# Reading a nanobody interface on Mediator subunit 31

The surface this nanobody covers is formed by helices and neighbouring loops, where aromatic and aliphatic side chains lie among charged ones. It belongs to Mediator of RNA polymerase II transcription subunit 31 from Phaeosphaeria nodorum.

Target sequence: MASPPAQERPDVPLHGGFTRFELELEFVQCLANPVYLNYLATQKYFDKPEFVAYLDYLQYFAEPKYIKFLHHPGPTLRALELLQQERFRQDIITPGLANKLQIEGQRNAVPSQKD

Starting nanobody (VHH): EVQLLESGGGEVQPGGSLRLSCAASGFNFSKYWMSWYRQAPGKQREWVSTIKLSGRQDYAESVKGRFTISRDNAKNTLYLQMSSLRAEDTAVYYCAALDAARIILHPPGEEAYNYWGQGTLVTVKP

A model of the two together, with the target as the first chain:
């Protein structure tokens, strides 16, 4: 009978003082930057099935008890949502699209009245 | 070829200051988290400080308030400003580079780092 995986939870202290949750929090917030998404695409990370599965796993940041840790929850969770689509992952390789999304994100960051 | 080349080490009196540099080449420096590690004689290598893509800085408790990490992406250079040096700061200091996407796929720790420098010796004399 196999023991549970030792890495299922971030309970092993990291050099650098980070738990697994803290590393995931820092990483997921980088996804709000379309230039970083382009970098990931150019490095073939989206071609790795385990990486794509991990992006799905990171959607736990949309749950009420985790969303409070995000500095910019709207843009971050929207980017994570888009990354679940193969079409978007394929398209973000284009540097012009990444730049266009960055400009549009800056213009759309102003909070306003609800619908 | 990837290179991380530390410099700025040397001998210093207690309470003194040093500034370490790490010149990087052969990879996209601005897309990597950068860290300083140190190893005192007879001890395990320990984490000192990290500067992330966001610019956020983290420090080991033993160096907080005395050391400042910084980076210049235009010059592909990482820095560590060390102040109020103590005898226990004597160690070989290493520069290390981490692609954060790699750590998602691998266990955390020293083994997650993509690249390491050869180190620069800092000696704080008694």
């Amino acid at each position: 009978m196999a023991s549970p995986p030792a890495q299922e939870r971030p309970d092993v202290p990291l050099h650098g003082g980070f738990t697994r949750f803290e590393l995931e929090l820092e990483f997921v917030q980088c996804l709000a930057n379309p230039v970083y998404l382009n970098y990931l695409a150019t490095q073939k990370y989206f071609d790795k099935p385990e990486f794509v599965a991990y992006l799905d796993y990171l959607q736990y940041f949309a749950e009420p008890k985790y969303i409070k840790f995000l500095h910019h929850p709207g843009p971050t969770l929207r980017a994570l949502e888009l990354l679940q689509q193969e079409r978007f992952r394929q398209d973000i390789i284009t540097p012009g699209l990444a730049n266009k999304l960055q400009i549009e994100g800056q213009r759309n960051a102003v909070p306003s009245q609800k619908d | 070829e990837v290179q991380l080349l530390e410099s700025g080490g040397g001998e210093v009196q207690p309470g003194g200051s040093l500034r370490l540099s790490c010149a990087a080449s052969g990879f996209n420096f601005s897309k990597y988290w950068m860290s300083w590690y140190r190893q005192a004689p007879g001890k395990q290598r320990e984490w000192v400080s990290t500067i992330k893509l966001s610019g956020r800085q983290d420090y080991a408790e033993s160096v907080k308030g005395r050391f400042t990490i910084s980076r210049d992406n235009a010059k592909n250079t990482l820095y560590l400003q060390m102040s109020s040096l103590r005898a226990e700061d004597t160690a070989v200091y290493y520069c290390a580079a981490l692609d954060a996407a790699r750590i998602i796929l691998h266990p955390p720790g020293e083994e997650a780092y993509n690249y390491w420098g050869q180190g620069t010796l800092v000696t704080v004399k008694p």

All structures and effects on binding here are computed, not measured. Numbering runs sequentially along each chain and follows no antibody scheme. Each variant makes replacements in the binding loops (CDRs) of the baseline, the best design so far, and is compared with it.

## 1. A101→Y and H106→Y

Both positions lie in CDR3, and their contacts are unknown because the starting binder cannot be placed reliably. Can these replacements be regarded as beneficial for predicted engagement of the target?

Result: No, they are predicted to be detrimental and are dropped. The placement remains uncertain, so contacts offer no explanation.

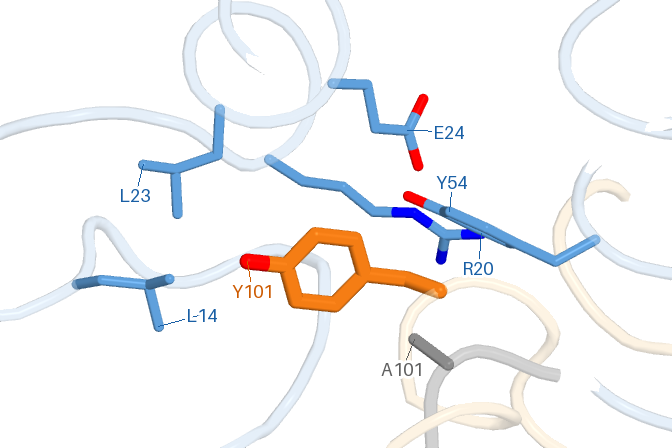
A101→Y near target R20, L23 and Y54, with the old binder laid onto the new pose, the old side chain gray, the new one orange and target residues blue. In every panel, a dashed line is a polar contact in that particular model; the discussion ignores those that don't recur across predictions.

## 2. P107→G and P108→L

These CDR3 prolines also have no known partners. Is replacing them favourable or unfavourable for modelled binding?

Result: Probably unfavourable, and the baseline stays. There is still no dependable pose. Removing both prolines may loosen the loop, though that is conjecture.

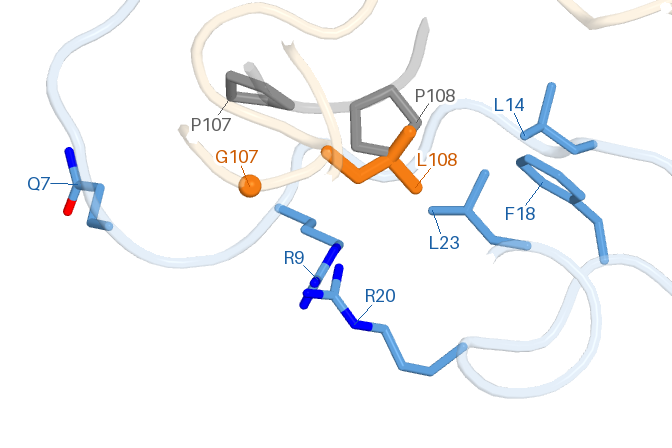
P107→G and P108→L, with target L14, F18 and R20.

## 3. D58→S

Binder D58 sits in CDR2, its contacts undefined. Is predicted binding lower or higher with serine?

Result: Higher, and this variant becomes the baseline. The binder now takes a defined pose, although S58 makes no lasting target contact. Shedding a negative charge may help on a surface bearing several glutamates.

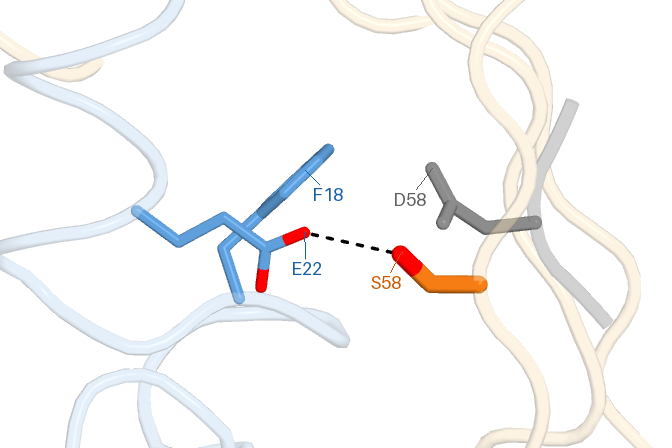
D58→S, with target F18 and E22.

## 4. G109→Q

In CDR3, G109 grazes target H15. Does glutamine leave predicted binding unchanged?

Result: Yes, essentially unchanged, so glycine stays. Q109 rests against target H15, and binder W47 and T50 hydrogen-bond to the target G16 backbone. Lost packing on target F18 and Y45 may offset these gains.

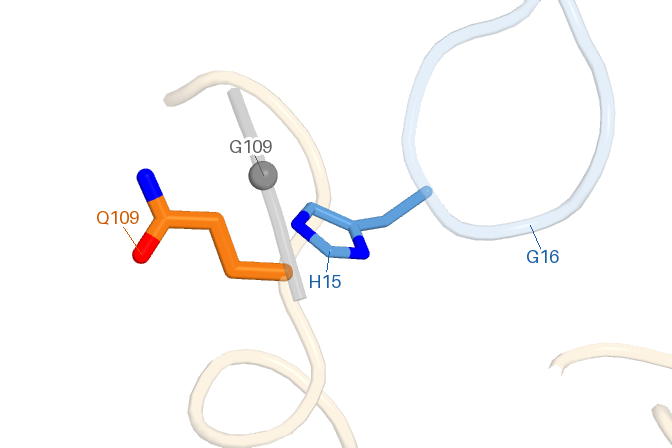
G109→Q, with target H15 and G16.

## 5. Q57→A, I104→F and P108→L

Q57 in CDR2 has no steady partner. In CDR3, I104 lies against target F27 and Y54, and P108 brushes target H15. How do these replacements rate for modelled binding?

Result: Beneficial, most likely, and by a large margin; all three enter the baseline. The pose shifts, with F104 nestling among target Y45, E50, F51 and Y54, L108 meeting target R20, and A57 skimming target F18. A phenyl ring plausibly suits that aromatic cluster, but no replacement is tested alone.

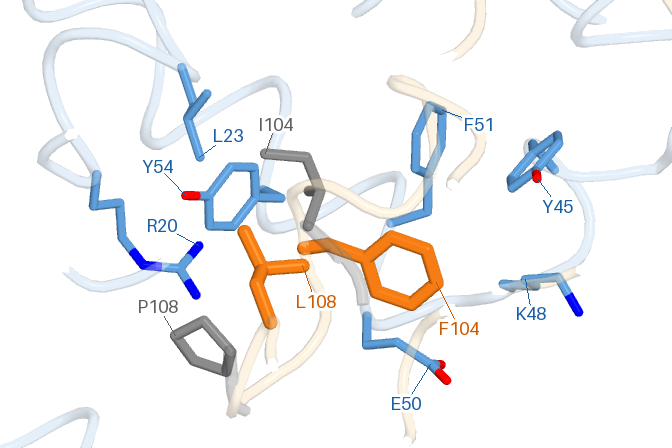
I104→F and P108→L, with target R20, Y45, F51 and Y54.

## 6. W33→L, K52→N and F104→Y

W33 in CDR1 contacts target L23 and hydrogen-bonds to E26. K52 in CDR2 lies across target F18, L23 and E26, and F104 occupies the aromatic cluster. Can this variant be expected to benefit engagement?

Result: No, it is predicted to be detrimental and is set aside. L33 hardly reaches target L23, N52 loses that residue while bonding to target E26, and Y104 leaves target Y45. Thinner hydrophobic packing may be the cost.

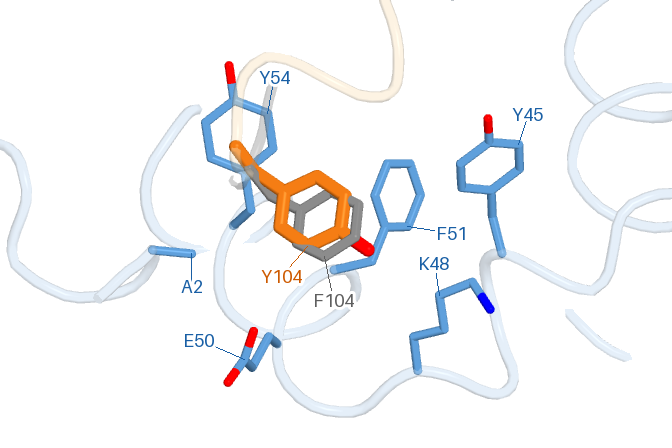
F104→Y, with target Y45, E50, F51 and Y54.

## 7. A100→L

A100 in CDR3 lightly touches target F27 and Y36. Is leucine favourable or unfavourable for predicted binding?

Result: Strongly unfavourable, so alanine stays. L100 presses against target L23, E26 and F27, but the pose moves, and binder W33 and the L53 backbone lose their hydrogen bonds to target E26. The larger side chain seems to wedge the binder out of position.

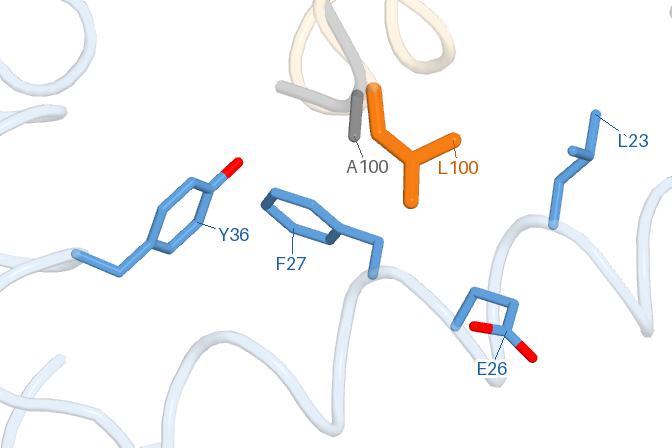
A100→L, with target L23, E26, F27 and Y36.

## 8. K52→L and H106→P

Binder K52 spans target F18, L23 and E26, while H106 hydrogen-bonds to target R20. Is computed binding lower or higher after these replacements?

Result: Neither; it is essentially the same, and the baseline stands. L52 keeps lysine's partners, suggesting that hydrocarbon can do the job here. P106 gives up the hydrogen bond and only skims target S3 and R20.

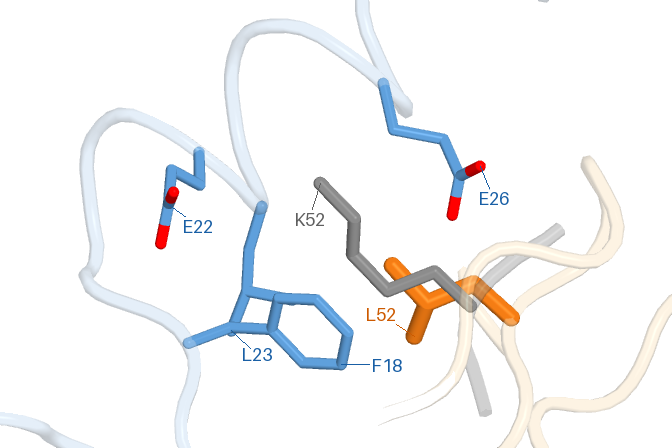
K52→L, with target F18, L23 and E26.

## 9. F104→K and L105→Q

In CDR3, F104 sits among target Y45, E50, F51 and Y54, and the L105 backbone bonds to target R20. Do these replacements leave predicted binding unchanged?

Result: No, it goes down sharply, and neither is kept. The binder can no longer be placed with confidence. Trading adjacent hydrophobic side chains for polar ones probably removes an anchor.

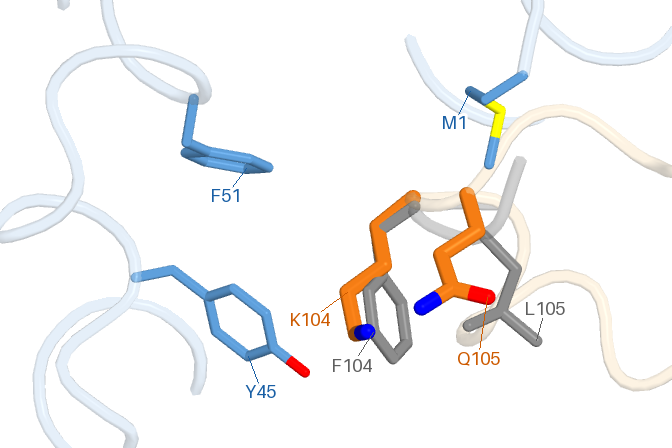
F104→K and L105→Q near target Y45 and F51, with the old binder laid onto the new pose.

## 10. S54→D

Binder S54 in CDR2 hydrogen-bonds to target E26 through both backbone and side chain. How does aspartate rate for modelled binding?

Result: Neutral, most likely, and serine stays. D54 keeps the backbone bond but puts a negative charge beside target E26. New salt bridges, from binder K52 to target E26 and binder R56 to target E22, may compensate.

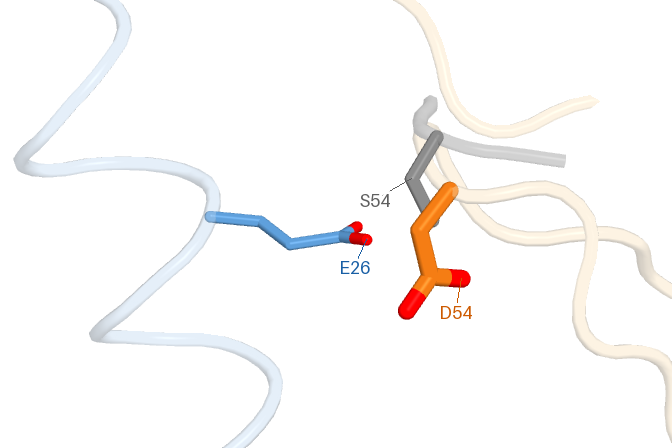
S54→D, with target E26.

## 11. K31→M, T50→Y and R56→Y

K31 in CDR1 leans on target Y36. In CDR2, T50 rests on target F18, which R56 just reaches. Can these replacements be regarded as beneficial for predicted engagement?

Result: No, they are computed to be detrimental and are dropped. M31 adds target C30 and N33, Y50 adds target H15, G16 and L23, and Y56 settles on target F18. However, binder I103 leaves target E24, and the L105 backbone loses target R20. The added bulk may unsettle CDR3.

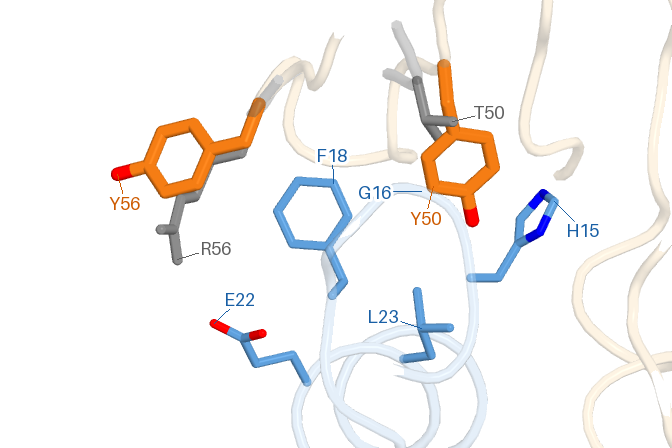
T50→Y and R56→Y, with target H15, F18 and L23.

## 12. T50→H, I103→L and Y113→M

T50 contacts target F18. In CDR3, I103 fits against target L23, E24, F27 and Y54 with its backbone bonded to R20, while binder Y113 has no steady partner. Is this variant favourable or unfavourable for predicted binding?

Result: Very unfavourable, so the baseline holds. H50 bonds to target H15 and M113 grazes it, but L103 loses target F27, and the backbone bonds from binder 103 and 105 to target R20 disappear. Isoleucine's shape may matter, though the other replacements could contribute.

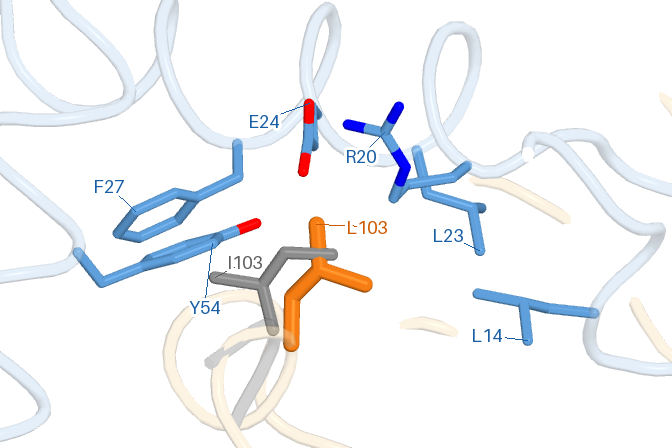
I103→L, with target R20, L23, F27 and Y54.

## 13. W33→L, L98→Q and H106→L

W33 engages target L23 and E26, L98 in CDR3 has no lasting contact, and H106 bonds to target R20. Is modelled binding lower or higher after these replacements?

Result: Much lower, and none is kept. Q98 bonds to target H15 and L106 lies against target R20, but L33 scarcely meets target L23. Binder 33 and S54 both lose side-chain bonds to target E26, which may explain part of the fall.

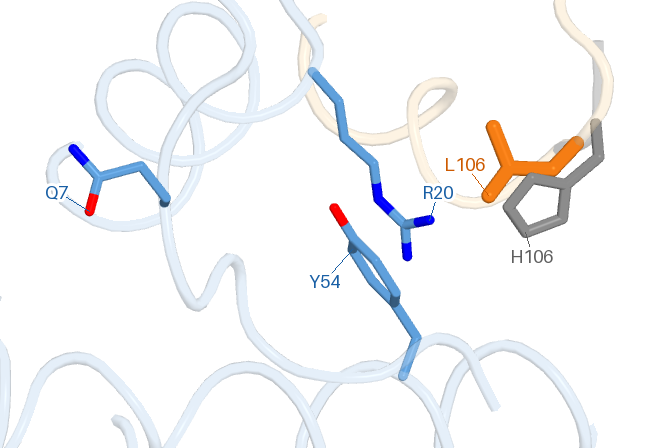
H106→L, with target Q7, R20 and Y54.

## 14. H106→L and L108→Y

Both CDR3 residues meet target R20, H106 by a hydrogen bond and L108 by packing. Do the replacements leave predicted binding unchanged?

Result: Yes, about unchanged, and the baseline stays. L106 covers target R20 and L23, and Y108 turns to target H15. The backbone bonds from binder I103 and L105 to target R20 vanish, so new contacts can apparently make up for them.

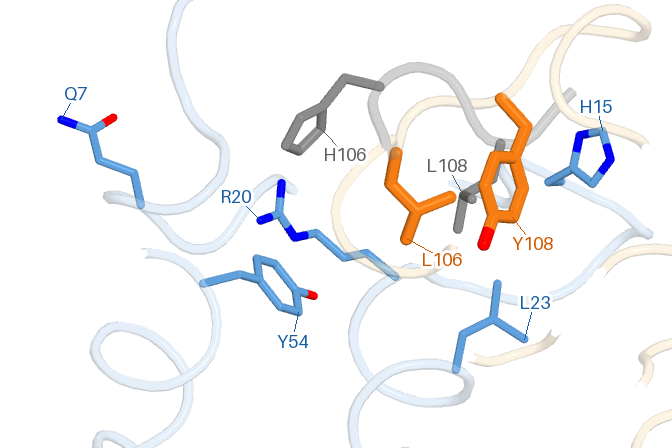
H106→L and L108→Y, with target H15, R20 and L23.

## 15. K52→L and P107→S

K52 lies across target F18, L23 and E26, and P107 makes no steady target contact. How does this pair rate for computed binding?

Result: Slightly beneficial, most likely, and both enter the baseline. L52 keeps the same partners, S107 stays free of the target, and binder R56 gains packing on target F18 and a salt bridge to E22. Leucine plausibly suits this partly hydrophobic spot, but it is neutral alongside H106→P in variant 8, so it cannot take the credit alone.

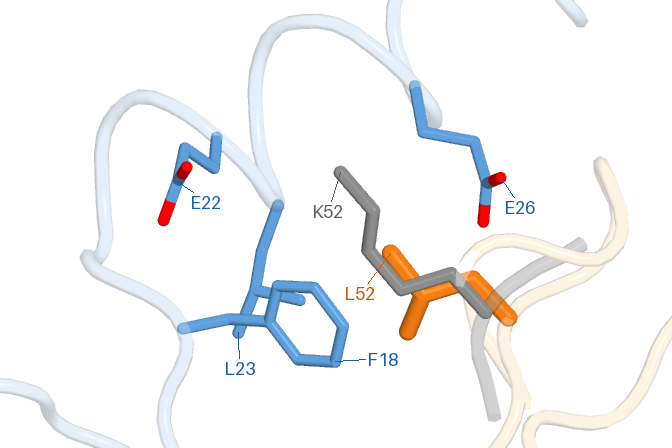
K52→L, with target F18, E22, L23 and E26.

## 16. W33→K and T50→M

W33 touches target L23 and bonds to E26, and binder T50 now rests on target G16 and F18. Can these replacements be expected to benefit engagement?

Result: No, they are predicted to be inconsequential and are not adopted. M50 keeps threonine's partners, while K33 only grazes target L23. The contacts do not explain why losing tryptophan is tolerated here.

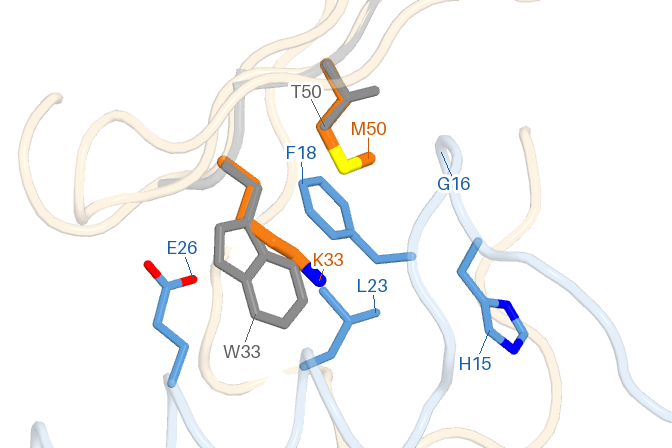
W33→K and T50→M, with target G16, F18, L23 and E26.

## 17. K31→M, L52→V and F104→Y

K31 lies on target Y36 and Y39, L52 on target F18, L23 and E26, and F104 in the aromatic cluster, now also reaching target K48. Is this variant favourable or unfavourable for modelled binding?

Result: Slightly unfavourable, so the baseline remains. M31 keeps both tyrosines, but V52 loses target L23 and Y104 loses target K48. Valine may be too short, or the added hydroxyl may fit less well.

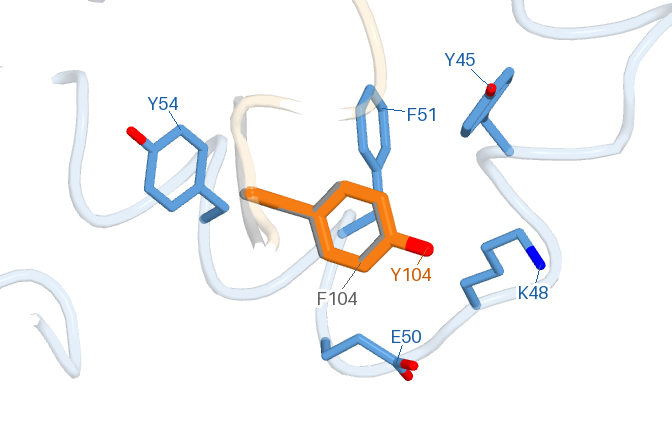
F104→Y, with target Y45, K48, F51 and Y54.

## 18. W33→I and R56→W

W33 engages target L23 and E26, while R56 lies on target F18 and pairs with E22. Is predicted binding lower or higher after these replacements?

Result: Far lower, and both are dropped. I33 hardly reaches target L23 and cannot bond to E26 through its side chain. W56 keeps target F18 but forfeits the salt bridge. Losing polar links to both glutamates is a plausible cause.

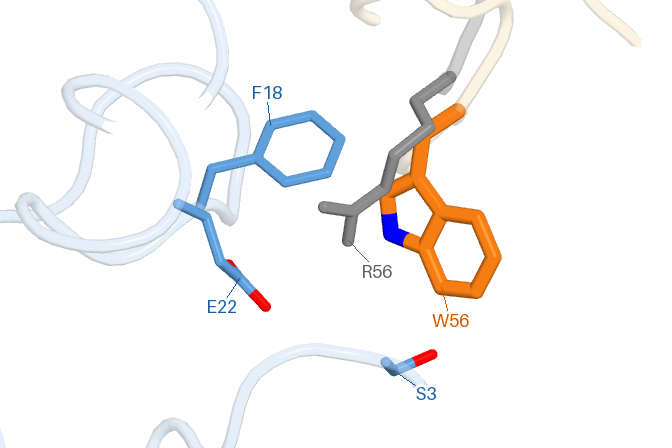
R56→W, with target F18 and E22.

## 19. K31→F

K31 in CDR1 rests against target Y36 and Y39. Does phenylalanine leave computed binding unchanged?

Result: Yes, effectively unchanged, and lysine stays. F31 meets the same tyrosines, which seem to accept either a ring or lysine's long hydrocarbon stem.

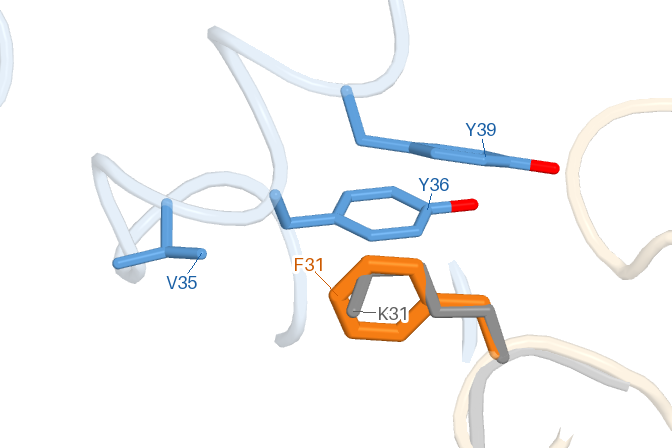
K31→F, with target V35, Y36 and Y39.

## What the target wants from a binder

The best design is variant 15, predicted to bind far better than the start. It carries K52→L, Q57→A, D58→S, I104→F, P107→S and P108→L.

Final sequence: EVQLLESGGGEVQPGGSLRLSCAASGFNFSKYWMSWYRQAPGKQREWVSTILLSGRASYAESVKGRFTISRDNAKNTLYLQMSSLRAEDTAVYYCAALDAARIFLHSLGEEAYNYWGQGTLVTVKP

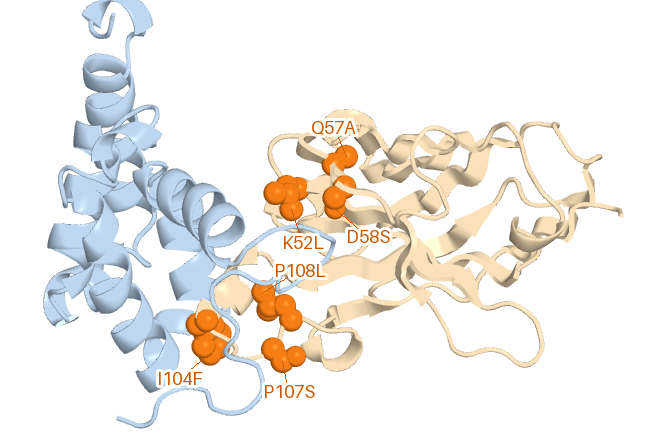
The whole final complex, with the target pale blue, the binder pale orange and side chains that differ from the start as orange spheres.

The predictions favour a hydrophobic anchor in CDR3, with I103 against target L23, E24, F27 and Y54, and F104 among target Y45, F51 and Y54. Nearby, the binder's backbone hydrogen-bonds to target R20, and binder D99 bonds to target Y39 and Y45. Binder position 100 does best as the small alanine.

In CDR1 and CDR2, the favoured design combines packing with polar partners for the target's glutamates. Binder L52 covers target F18 and L23, binder W33, S54 and the L53 backbone hydrogen-bond to target E26, and binder R56 pairs with target E22. Neutral serine is preferred to aspartate at binder 58, where it ends up beside the target's G16 to F18 loop. Binder positions 31 and 109 appear more permissive.

The predictions argue against leucine at binder 100 and against polar side chains at 104 and 105 together. Variants carrying leucine or isoleucine at 33, a ring at 50, leucine at 103 or tyrosine at 104 also fare worse, although each is seen only alongside other replacements. Extra local contact is not enough to improve predicted binding, especially when it displaces interactions elsewhere.